Designing an antibody Fv against MJ1213

A site that puts lysine- and arginine-rich loops beside helices bearing hydrophobic residues, histidines and glutamates poses an awkward problem: a binder has to cover nonpolar surface without stranding charged groups away from water. The target here was such a site on MJ1213, an uncharacterized protein from Methanocaldococcus jannaschii. All structures and binding outcomes below were predicted by computer, not measured.

Target sequence: MKDRKILNEILSNTINELNLNDKKANIKIKIKPLKRKIASISLTNKTIYINKNILPYLSDEEIRFILAHELLHLKYGKYHINEFEEELLFLFPNKEAILINLINKLHQKK

Starting Fv: VH: EVQLVQSGAEVKKPGESLKISCKGSGYSFTSYWFGWVRQMPGKGLEWMGIIYPRDSDIRYSPSFQGQVTISADKSITTAYLQWSSLKASDTAMYYCARLRVSLDYITYHWGQGTLVTVSS VL: DIVMTQTPLSSPVTLGQPASISCRSSQSLLDEAGKNELYWLQQRPGQPPRLLIYEVSNRYSGVPDRFSGSGAGTDFTLKISRVEAEDVGVYYCMQVLEIPDTFGGGTKVEIK

Backbone model:
């Protein structure tokens, strides 16, 4: 199980990397047994939900990728527009491989 | 670019067997769920079942459990839908689809469809 | 299984006029993260279905902004603000909360 302290540290570092400190993001992480998704963000609740069933098997880099992906919604809104995808690829040139690993973990841990 | 190419139209008689195919390309075939959807003439869409090709984990809709067989051949990146004995009520358009689980939503990428006509 | 009920069955529309399609589910589509797992598909004549809207209101890549979705819980709506000739086809709601995924019966949009 990932320590809550480690999750919050990765979150803080990722907010800094995305230049989101001025959003006054009181962003929280909640761990939920999501049925078919890896993660989700509620912009209203200022909360990132991470799938309980896969979290213990995630590397720190995978967690950083998940958090960056969800936090980009603060910057670009709920749609996956070109600017969203371009910034994500710039931060994670290997995002396709990361995504494939996450999908396989989701399948195995359902 | 992701492409799903289905086998050609079929005209069959009741009681005959049939196996139709869907070849995927442009993506890691074993890393995504692959599914079949039926559309009877003039009717809506019906989810039939899905397969995870890496380990052949197959999940059928209850309406189709025991009615068809879903399978995949990883070596040629191809999924199959199979009947041992066709009925006239099997006349329909059959779509294959790749289910992409994004981080925070699910998408379907669809094949072009295979028309199966079963008549005496 | 979650039953999806769509109305109307047919929506003949004058070019440039709005269309509205309703979808009702037999149970709430709200997930653990507070998202309603209701999707909208478009099937143009002779084509496979394509994704229009995911999670109630999010337009998929390349979908024009004349398409909008709303709703929560068990009641959902797809609106086309000004119908164009290319919008002719059948529209389906789909739930992806629980396997098996299930579809509404479809709504045919046609130009009169």
């Amino acid at each position: 199980m990932k320590d809550r302290k480690i999750l919050n540290e990765i979150l803080s570092n990722t907010i800094n990397e995305l230049n989101l400190n001025d959003k006054k993001a009181n962003i929280k992480i909640k761990i939920k047994p999501l049925k078919r998704k890896i993660a989700s963000i509620s912009l209203t609740n200022k909360t990132i939900y991470i799938n309980k069933n896969i979290l213990p098997y995630l590397s720190d880099e995978e967690i950083r990728f998940i958090l960056a992906h969800e936090l980009l919604h603060l910057k670009y809104g709920k749609y996956h527009i070109n600017e969203f995808e371009e910034e994500l690829l710039f931060l994670f040139p290997n995002k396709e491989a990361i995504l494939i690993n996450l999908i396989n973990k989701l399948h195995q841990k359902k | 670019e992701v492409q799903l190419v289905q086998s050609g139209a079929e005209v069959k008689k009741p009681g005959e067997s049939l196996k139709i195919s869907c070849k995927g390309s442009g993506y890691s075939f074993t890393s995504y769920w692959f599914g079949w959807v039926r559309q009877m003439p003039g009717k809506g869409l019906e989810w039939m079942g899905i397969i995870y090709p890496r380990d052949s984990d197959i999940r059928y809709s209850p309406s189709f459990q025991g009615q068809v067989t879903i399978s995949a051949d990883k070596s040629i990146t191809t999924a199959y839908l199979q009947w041992s004995s066709l009925k006239a009520s099997d006349t329909a358009m059959y779509y294959c689809a790749r289910l992409r689980v994004s981080l925070d939503y699910i998408t379907y990428h669809w094949g072009q469809g295979t028309l199966v006509t079963v008549s005496s | 299984d979650i039953v999806m009920t769509q109305t109307p069955l047919s929506s003949p529309v004058t070019l440039g006029q709005p269309a509205s399609i309703s979808c009702r589910s037999s149970q709430s589509l709200l997930d653990e993260a507070g998202k309603n797992e209701l999707y909208w598909l478009q099937q143009r004549p002779g084509q496979p279905p394509r994704l229009l809207i995911y999670e109630v209101s999010n337009r998929y890549s390349g979908v024009p902004d004349r398409f909008s979705g709303s709703g929560a819980g068990t009641d959902f709506t797809l609106k086309i603000s000004r119908v164009e000739a290319e919008d002719v086809g059948v529209y389906y709601c789909m739930q992806v909360l629980e396997i098996p995924d299930t579809f509404g019966g479809g709504t045919k949009v046609e130009i009169k």

Binder residues carry HC (heavy chain) or LC (light chain), and residues without a prefix belong to the target. Numbering is sequential along each chain and follows no antibody scheme.

1. With HC Ser102Gly/LC Leu97Glu adopted, the target was predicted to be held slightly more tightly than by the starting Fv. HC Ser102 had lacked a steady partner, whereas the glycine formed a main-chain hydrogen bond with Ile38, and HC Leu103 gave up its backbone bonds to Ile38 and Ala39. LC Glu97 turned a glancing contact into a salt bridge with Lys35. Either backbone freedom or charge pairing could have helped, and both swaps were kept.

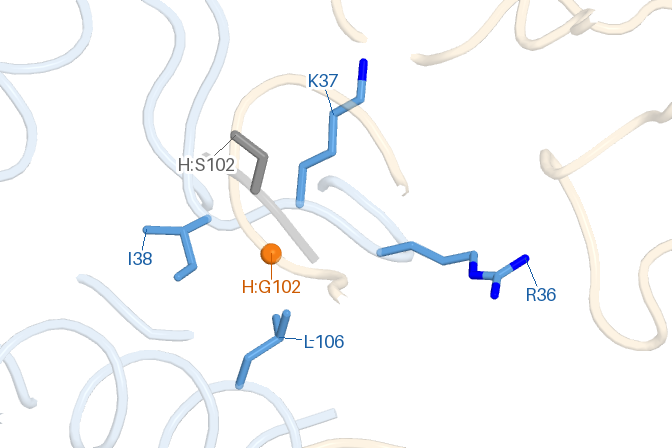
HC Ser102Gly near Arg36, Lys37, Ile38 and Leu106, with the old binder laid onto the new pose (old side chain gray, new residue orange, target blue). These views use one predicted model apiece and draw its polar contacts as dashes; the discussion ignores those that don't recur across predictions.

2. Modeled next was HC Tyr52Thr/LC Glu55Asp/LC Asp101Glu, which appeared to impair binding. The exchanged LC acids retained their salt bridges to Lys37 and Arg36, respectively, but threonine lost the tyrosine's packing against His107. The missing ring was a plausible cause, although altered salt-bridge geometry could also have mattered. The set was dropped.

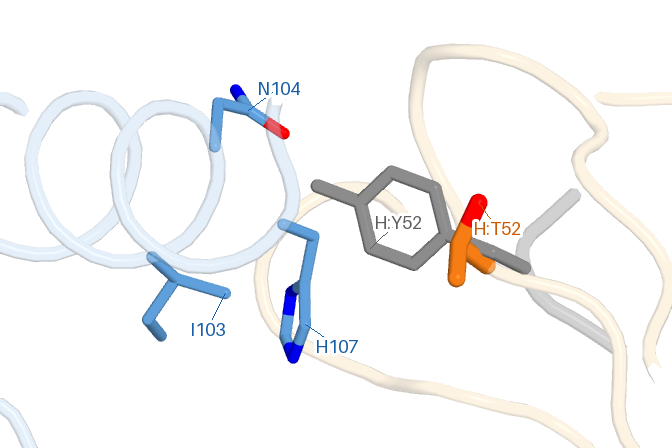
HC Tyr52Thr with target residues Ile103, Asn104 and His107.

3. For HC Asp55Asn/HC Val101Phe, computed engagement was comparable to that of the best design so far. Phenylalanine lay against Arg36, Leu106 and His107, where valine had hardly reached the target, while asparagine lost the aspartate's hydrogen bond to His107. A gain may have offset a loss, or neither mattered much. The pair was not kept.

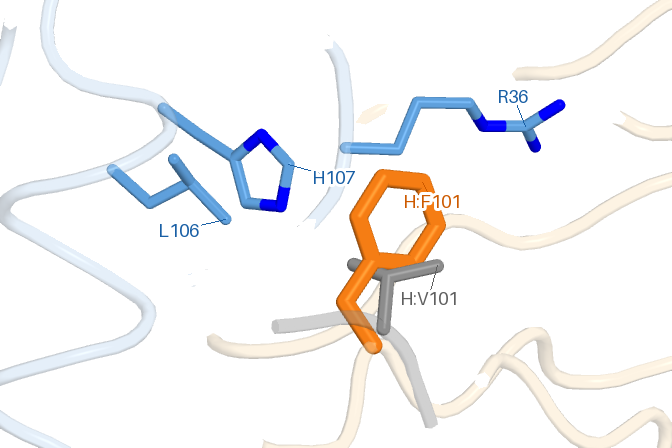
HC Val101Phe beside Arg36, Leu106 and His107.

4. The binder bearing HC Arg54Tyr was predicted to engage the target more tightly than the best design so far. Arginine had packed against and hydrogen-bonded to Asn104, yet tyrosine found no lasting partner, so the contacts did not explain the gain. Removing a positive charge near a basic stretch of the target may have helped. This swap was carried forward.

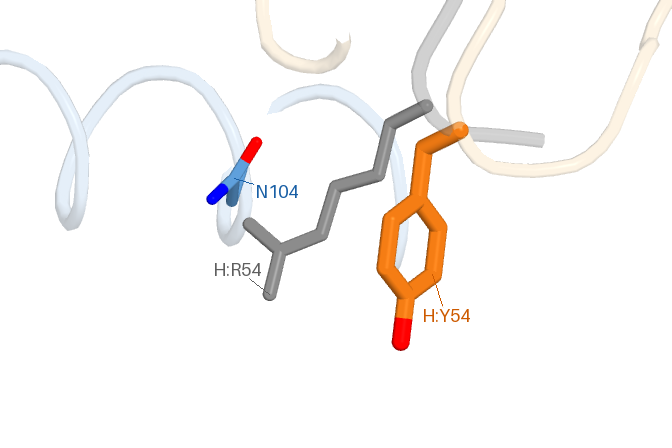
HC Arg54Tyr and the target's Asn104.

5. With HC Ile106Trp/LC Val96Gln in place, the expected hold on the target was weaker. Isoleucine had rested against Arg36, whereas the much larger tryptophan met Lys78 and Tyr79. LC Gln96 preserved the backbone bond to Arg36. The pose shifted and HC Tyr52 came away from Asn104 and His107, suggesting that added bulk disturbed the fit. Both swaps were discarded.

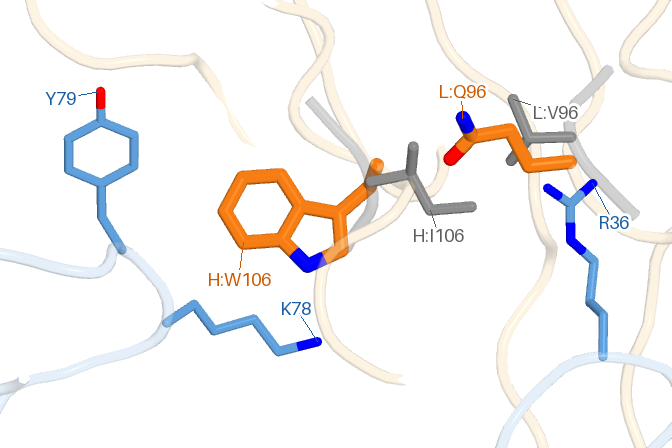
HC Ile106Trp/LC Val96Gln with Arg36, Lys78 and Tyr79, the old binder superimposed on the new pose.

6. LC Asp31Glu was modeled alone and appeared to weaken binding. Either acid formed a salt bridge with Lys37, but with the longer one, neighboring LC Glu32 left Pro33 and HC Asp104 lost its hydrogen bond to His80. Accommodating the extra methylene may have strained the surrounding interface, even with the charge conserved. Aspartate stayed.

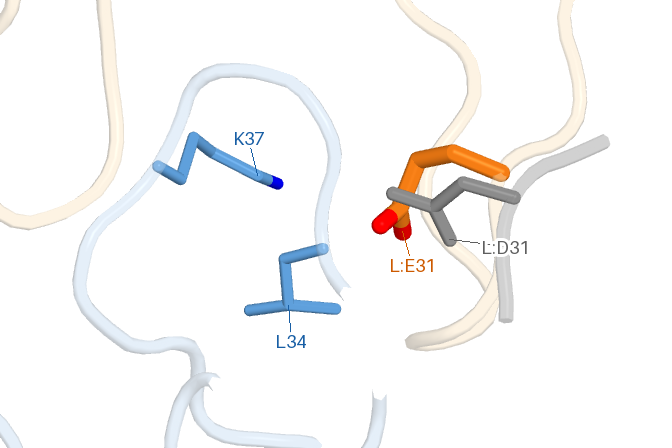
LC Asp31Glu near Leu34 and Lys37.

7. The predicted effect of HC Tyr52Gln/HC Arg100His/LC Ser57Leu was reduced engagement. Tyrosine had bonded to Asn104 and leaned on His107, while glutamine only grazed Asn104. The other two positions had little contact before or after. As in step 2, suspicion fell on losing the aromatic ring, though neither step isolated it. None of the swaps was kept.

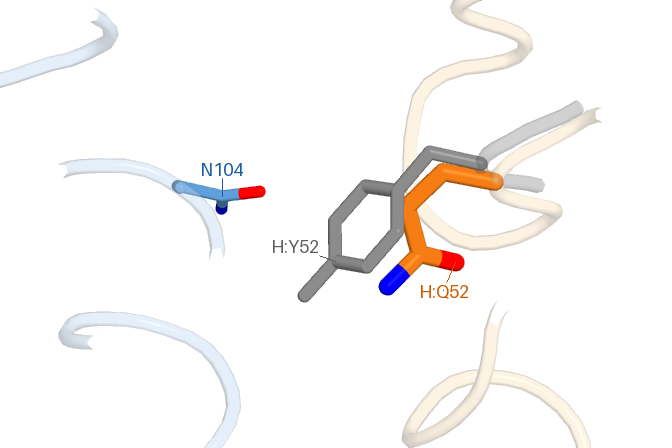
HC Tyr52Gln beside Asn104, with the old binder overlaid on the new pose.

8. The binder carrying HC Val101Phe alone was computed to bind about as tightly as the best design so far. The ring settled against Arg36, which valine had only brushed, while HC Tyr32 lost its packing on Ile103. More contact at the swapped position apparently brought no net benefit, and valine remained.

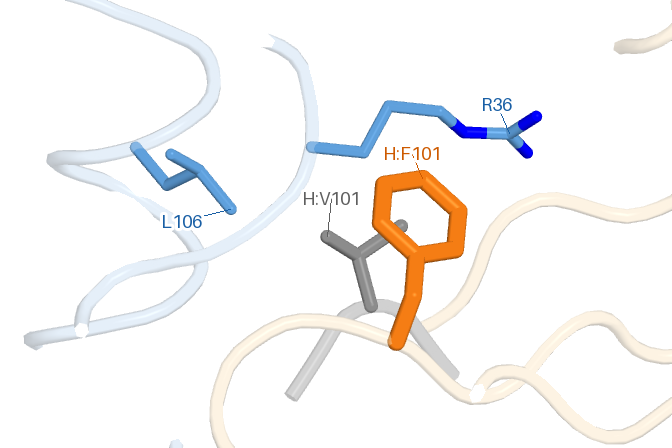
HC Val101Phe with Arg36 and Leu106.

9. With HC Ser28Tyr/LC Asn58Glu, the target was predicted to be held about equally tightly. Tyrosine added Glu96 to the serine's contact with Ile100, and glutamate replaced a hydrogen bond to Lys78 with a salt bridge. Such pairs often repay little more than the cost of shedding water, which may have applied here. Neither swap went forward.

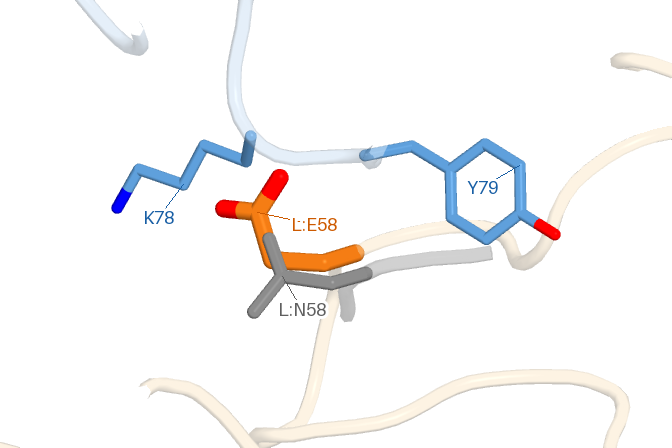
LC Asn58Glu alongside Lys78 and Tyr79.

10. The next model carried LC Lys35Tyr, which appeared to impair binding severely. Tyrosine preserved the lysine's hydrogen bond to the Ile41 backbone and added packing against Ile41, Ser42 and Lys78. Elsewhere, however, HC Asp104 lost its bond to His80, LC Glu32 left Pro33 and HC Tyr32 left Ile103. A rigid ring may have fitted poorly where a flexible amine had sat, though the contacts hardly explained so large a drop. Lysine was retained.

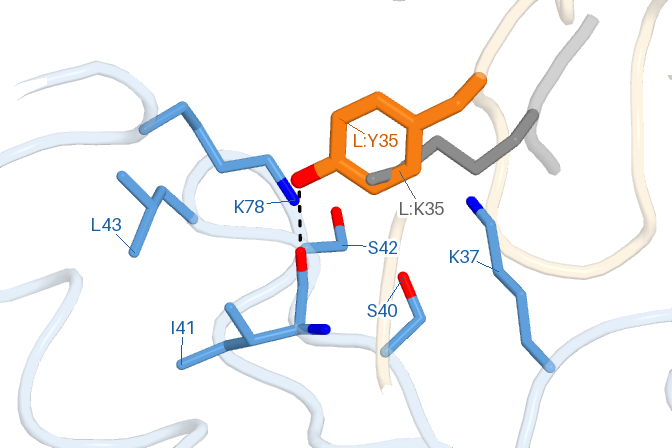
LC Lys35Tyr among Lys37, Ser40, Ile41, Ser42, Leu43 and Lys78.

11. For HC Val101Leu, computed engagement was probably reduced. Like valine, leucine merely skimmed Arg36 and Ile103, and it also brushed His107. Meanwhile HC Tyr52 lost its hold on Asn104 and His107. Size alone was an unlikely explanation, since the larger phenylalanine had been tolerated, but leucine's shape may have suited the space less well. It was not adopted.

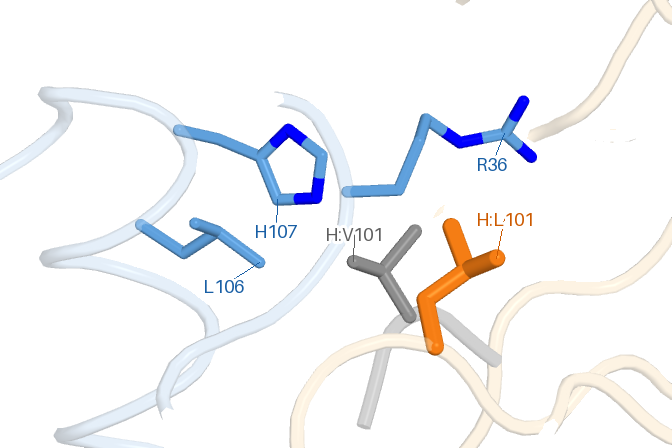
HC Val101Leu near Arg36, Leu106 and His107.

12. The binder bearing HC Asp55Asn/LC Ile99Tyr was predicted to engage slightly more tightly than the best design so far. Tyrosine maintained the isoleucine's contact with Arg36 and also reached His107, both packing and hydrogen-bonding there. HC Asn55 bonded to Asn104, where aspartate had bonded to His107. The tyrosine's reach offered an attractive explanation, but neither swap was tested alone. Both were kept.

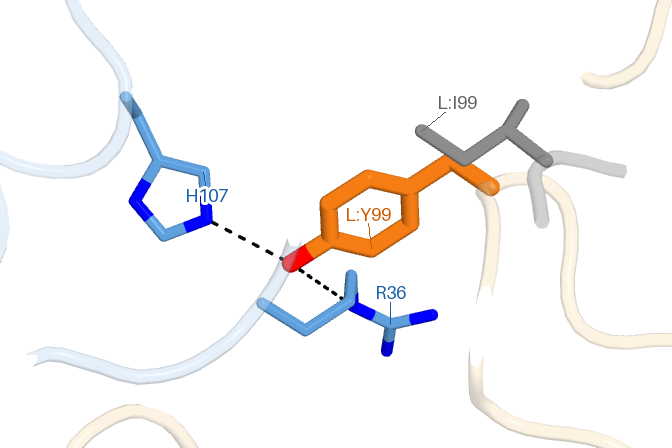
LC Ile99Tyr with Arg36 and His107.

13. With HC Ser28Thr/HC Trp33Leu/LC Glu37Gln introduced, the expected hold on the target was tighter. Each position actually lost contact: threonine eased away from Glu96, leucine kept His107 but not Ile103, and glutamine gave up the salt bridge to Lys37. However, HC Tyr52 gained a bond to the Ile100 backbone and packing against Asn104. Removing the bulky indole might have let that loop settle on the helix, though credit could not be assigned. All three were carried forward.

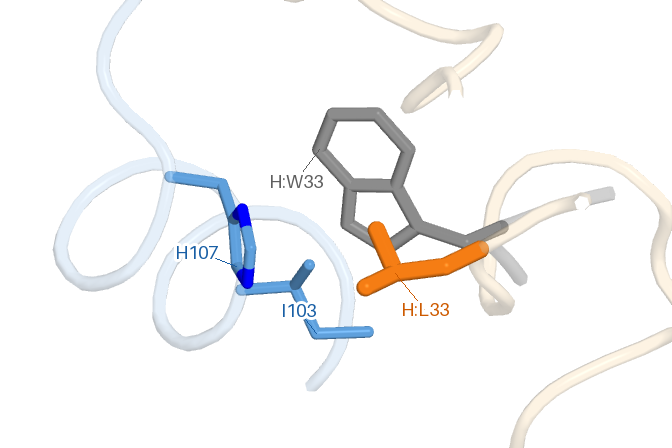
HC Trp33Leu beside Ile103 and His107.

14. HC Asp57Asn/LC Gly34Glu was modeled and appeared to leave binding essentially unaffected. Aspartate had lain along His107, Gln108 and Lys109, while asparagine stayed against Lys109 and bonded to the His107 backbone. The glutamate only grazed Asn45 and Tyr49, where glycine had had no steady contact. This looked like an even exchange, and the pair was left out.

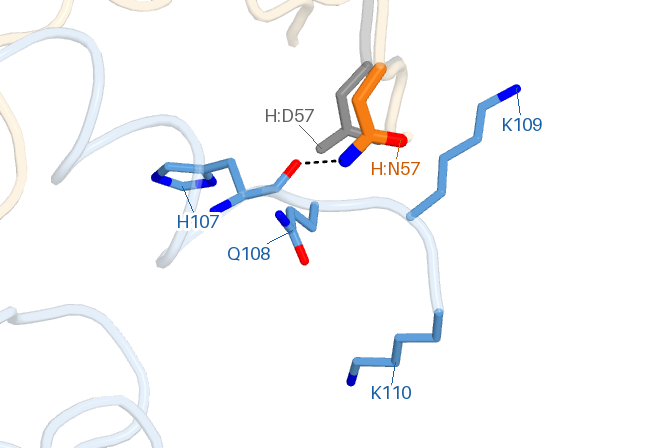
HC Asp57Asn with His107, Gln108, Lys109 and Lys110.

15. For LC Tyr60Phe, predicted engagement was comparable to that of the best design so far. Tyrosine had made no sustained contact, and phenylalanine scarcely reached Tyr79. The hydroxyl therefore seemed unimportant at this edge of the interface. Tyrosine stayed.

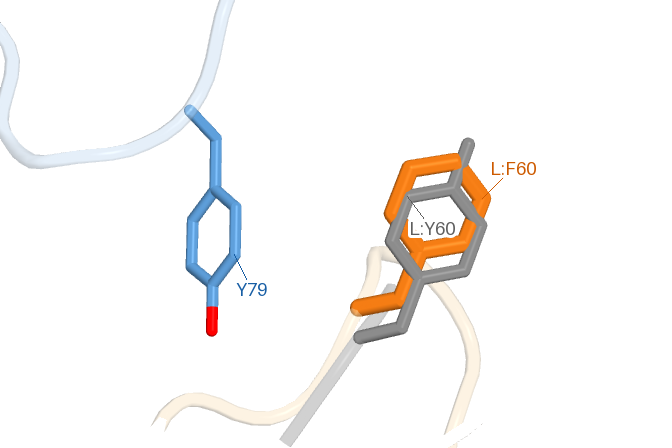
LC Tyr60Phe and the target's Tyr79.

16. The binder with HC Ser31Asn/HC Leu33Ala was computed to engage less tightly. Asparagine preserved the serine's bond to Glu96 and added contact with Ile100, but alanine fell short of His107. HC Tyr52 also lost its contacts with Ile100, Ile103 and Asn104. Read with step 13, this suggested that HC position 33 suited a medium-sized hydrophobe, although the asparagine could have shared the blame. Both swaps were dropped.

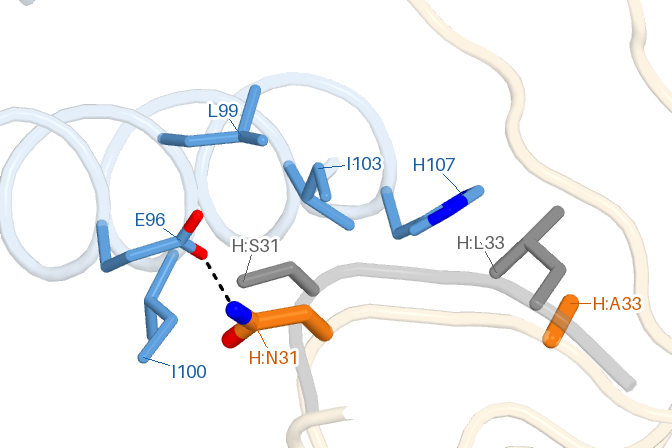
HC Ser31Asn/HC Leu33Ala near Glu96, Leu99, Ile100, Ile103 and His107.

17. With HC Val101Phe/LC Gly34Glu/LC Tyr60Phe, the target was predicted to be held about as tightly as before. None of the replaced residues had had a steady partner. HC Phe101 now met Arg36, Leu106 and His107, LC Glu34 bonded to Asn45 and Tyr49, and LC Phe60 remained unengaged. Lost hydrogen bonds from HC Tyr52 and HC Asn55 may have offset the additions. The set was not kept.

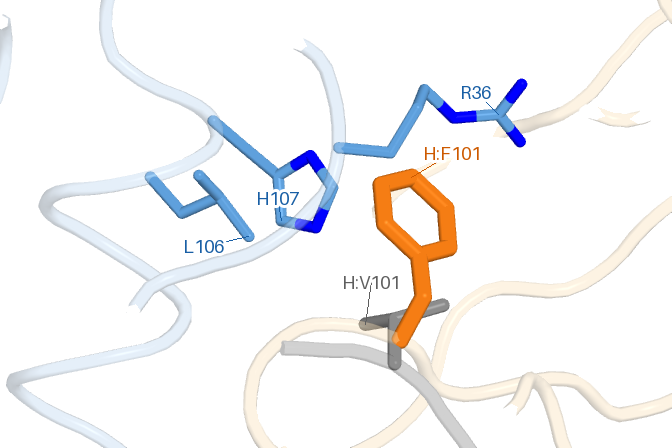
HC Val101Phe shown with Arg36, Leu106 and His107.

The best design overall came from step 13 and carried HC Ser28Thr/Trp33Leu/Arg54Tyr/Asp55Asn/Ser102Gly and LC Glu37Gln/Leu97Glu/Ile99Tyr. Its interface was modeled with confidence, and its predicted binding was far better than that of the starting Fv.

Final Fv: VH: EVQLVQSGAEVKKPGESLKISCKGSGYTFTSYLFGWVRQMPGKGLEWMGIIYPYNSDIRYSPSFQGQVTISADKSITTAYLQWSSLKASDTAMYYCARLRVGLDYITYHWGQGTLVTVSS VL: DIVMTQTPLSSPVTLGQPASISCRSSQSLLDEAGKNQLYWLQQRPGQPPRLLIYEVSNRYSGVPDRFSGSGAGTDFTLKISRVEAEDVGVYYCMQVEEYPDTFGGGTKVEIK

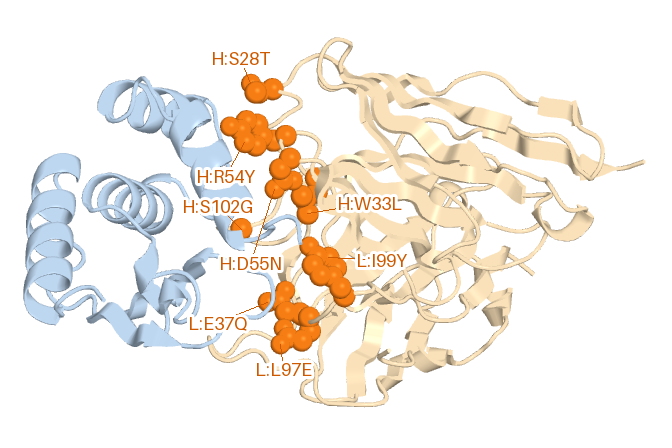
The whole final complex, with the target pale blue, the binder pale orange and side chains that differ from the start as orange spheres.

For this target, the predictions favored an HC loop with Gly102 pairing with the Ile38 backbone, HC Leu103 nestled among Ile38, Phe65, Ile66 and His69, and HC Asp104 bonding to His69, His73 and His80. The leucine and aspartate were never varied, so their importance was inferred from contacts alone.

The target's basic loop was met by acids: LC Glu98 at Lys35, LC Asp101 at Arg36 and LC Glu55 at Lys37. Nearby, single swaps favored the short LC Asp31 over glutamate and, strongly, LC Lys35 over tyrosine. Along the stretch from Ile100 to His107, the favored design combined aromatic and hydrogen-bonding groups (HC Tyr52, HC Tyr54, HC Asn55 and LC Tyr99) with the moderately sized HC Leu33.

The predictions argued most clearly against LC Lys35Tyr, then LC Asp31Glu, and probably HC Val101Leu. From combined swaps only, they also discouraged replacing HC Tyr52 with a smaller polar residue, shrinking HC position 33 to alanine and putting tryptophan at HC position 106. An added contact was no guarantee of tighter predicted binding, so each swap was best judged by its effect across the whole interface.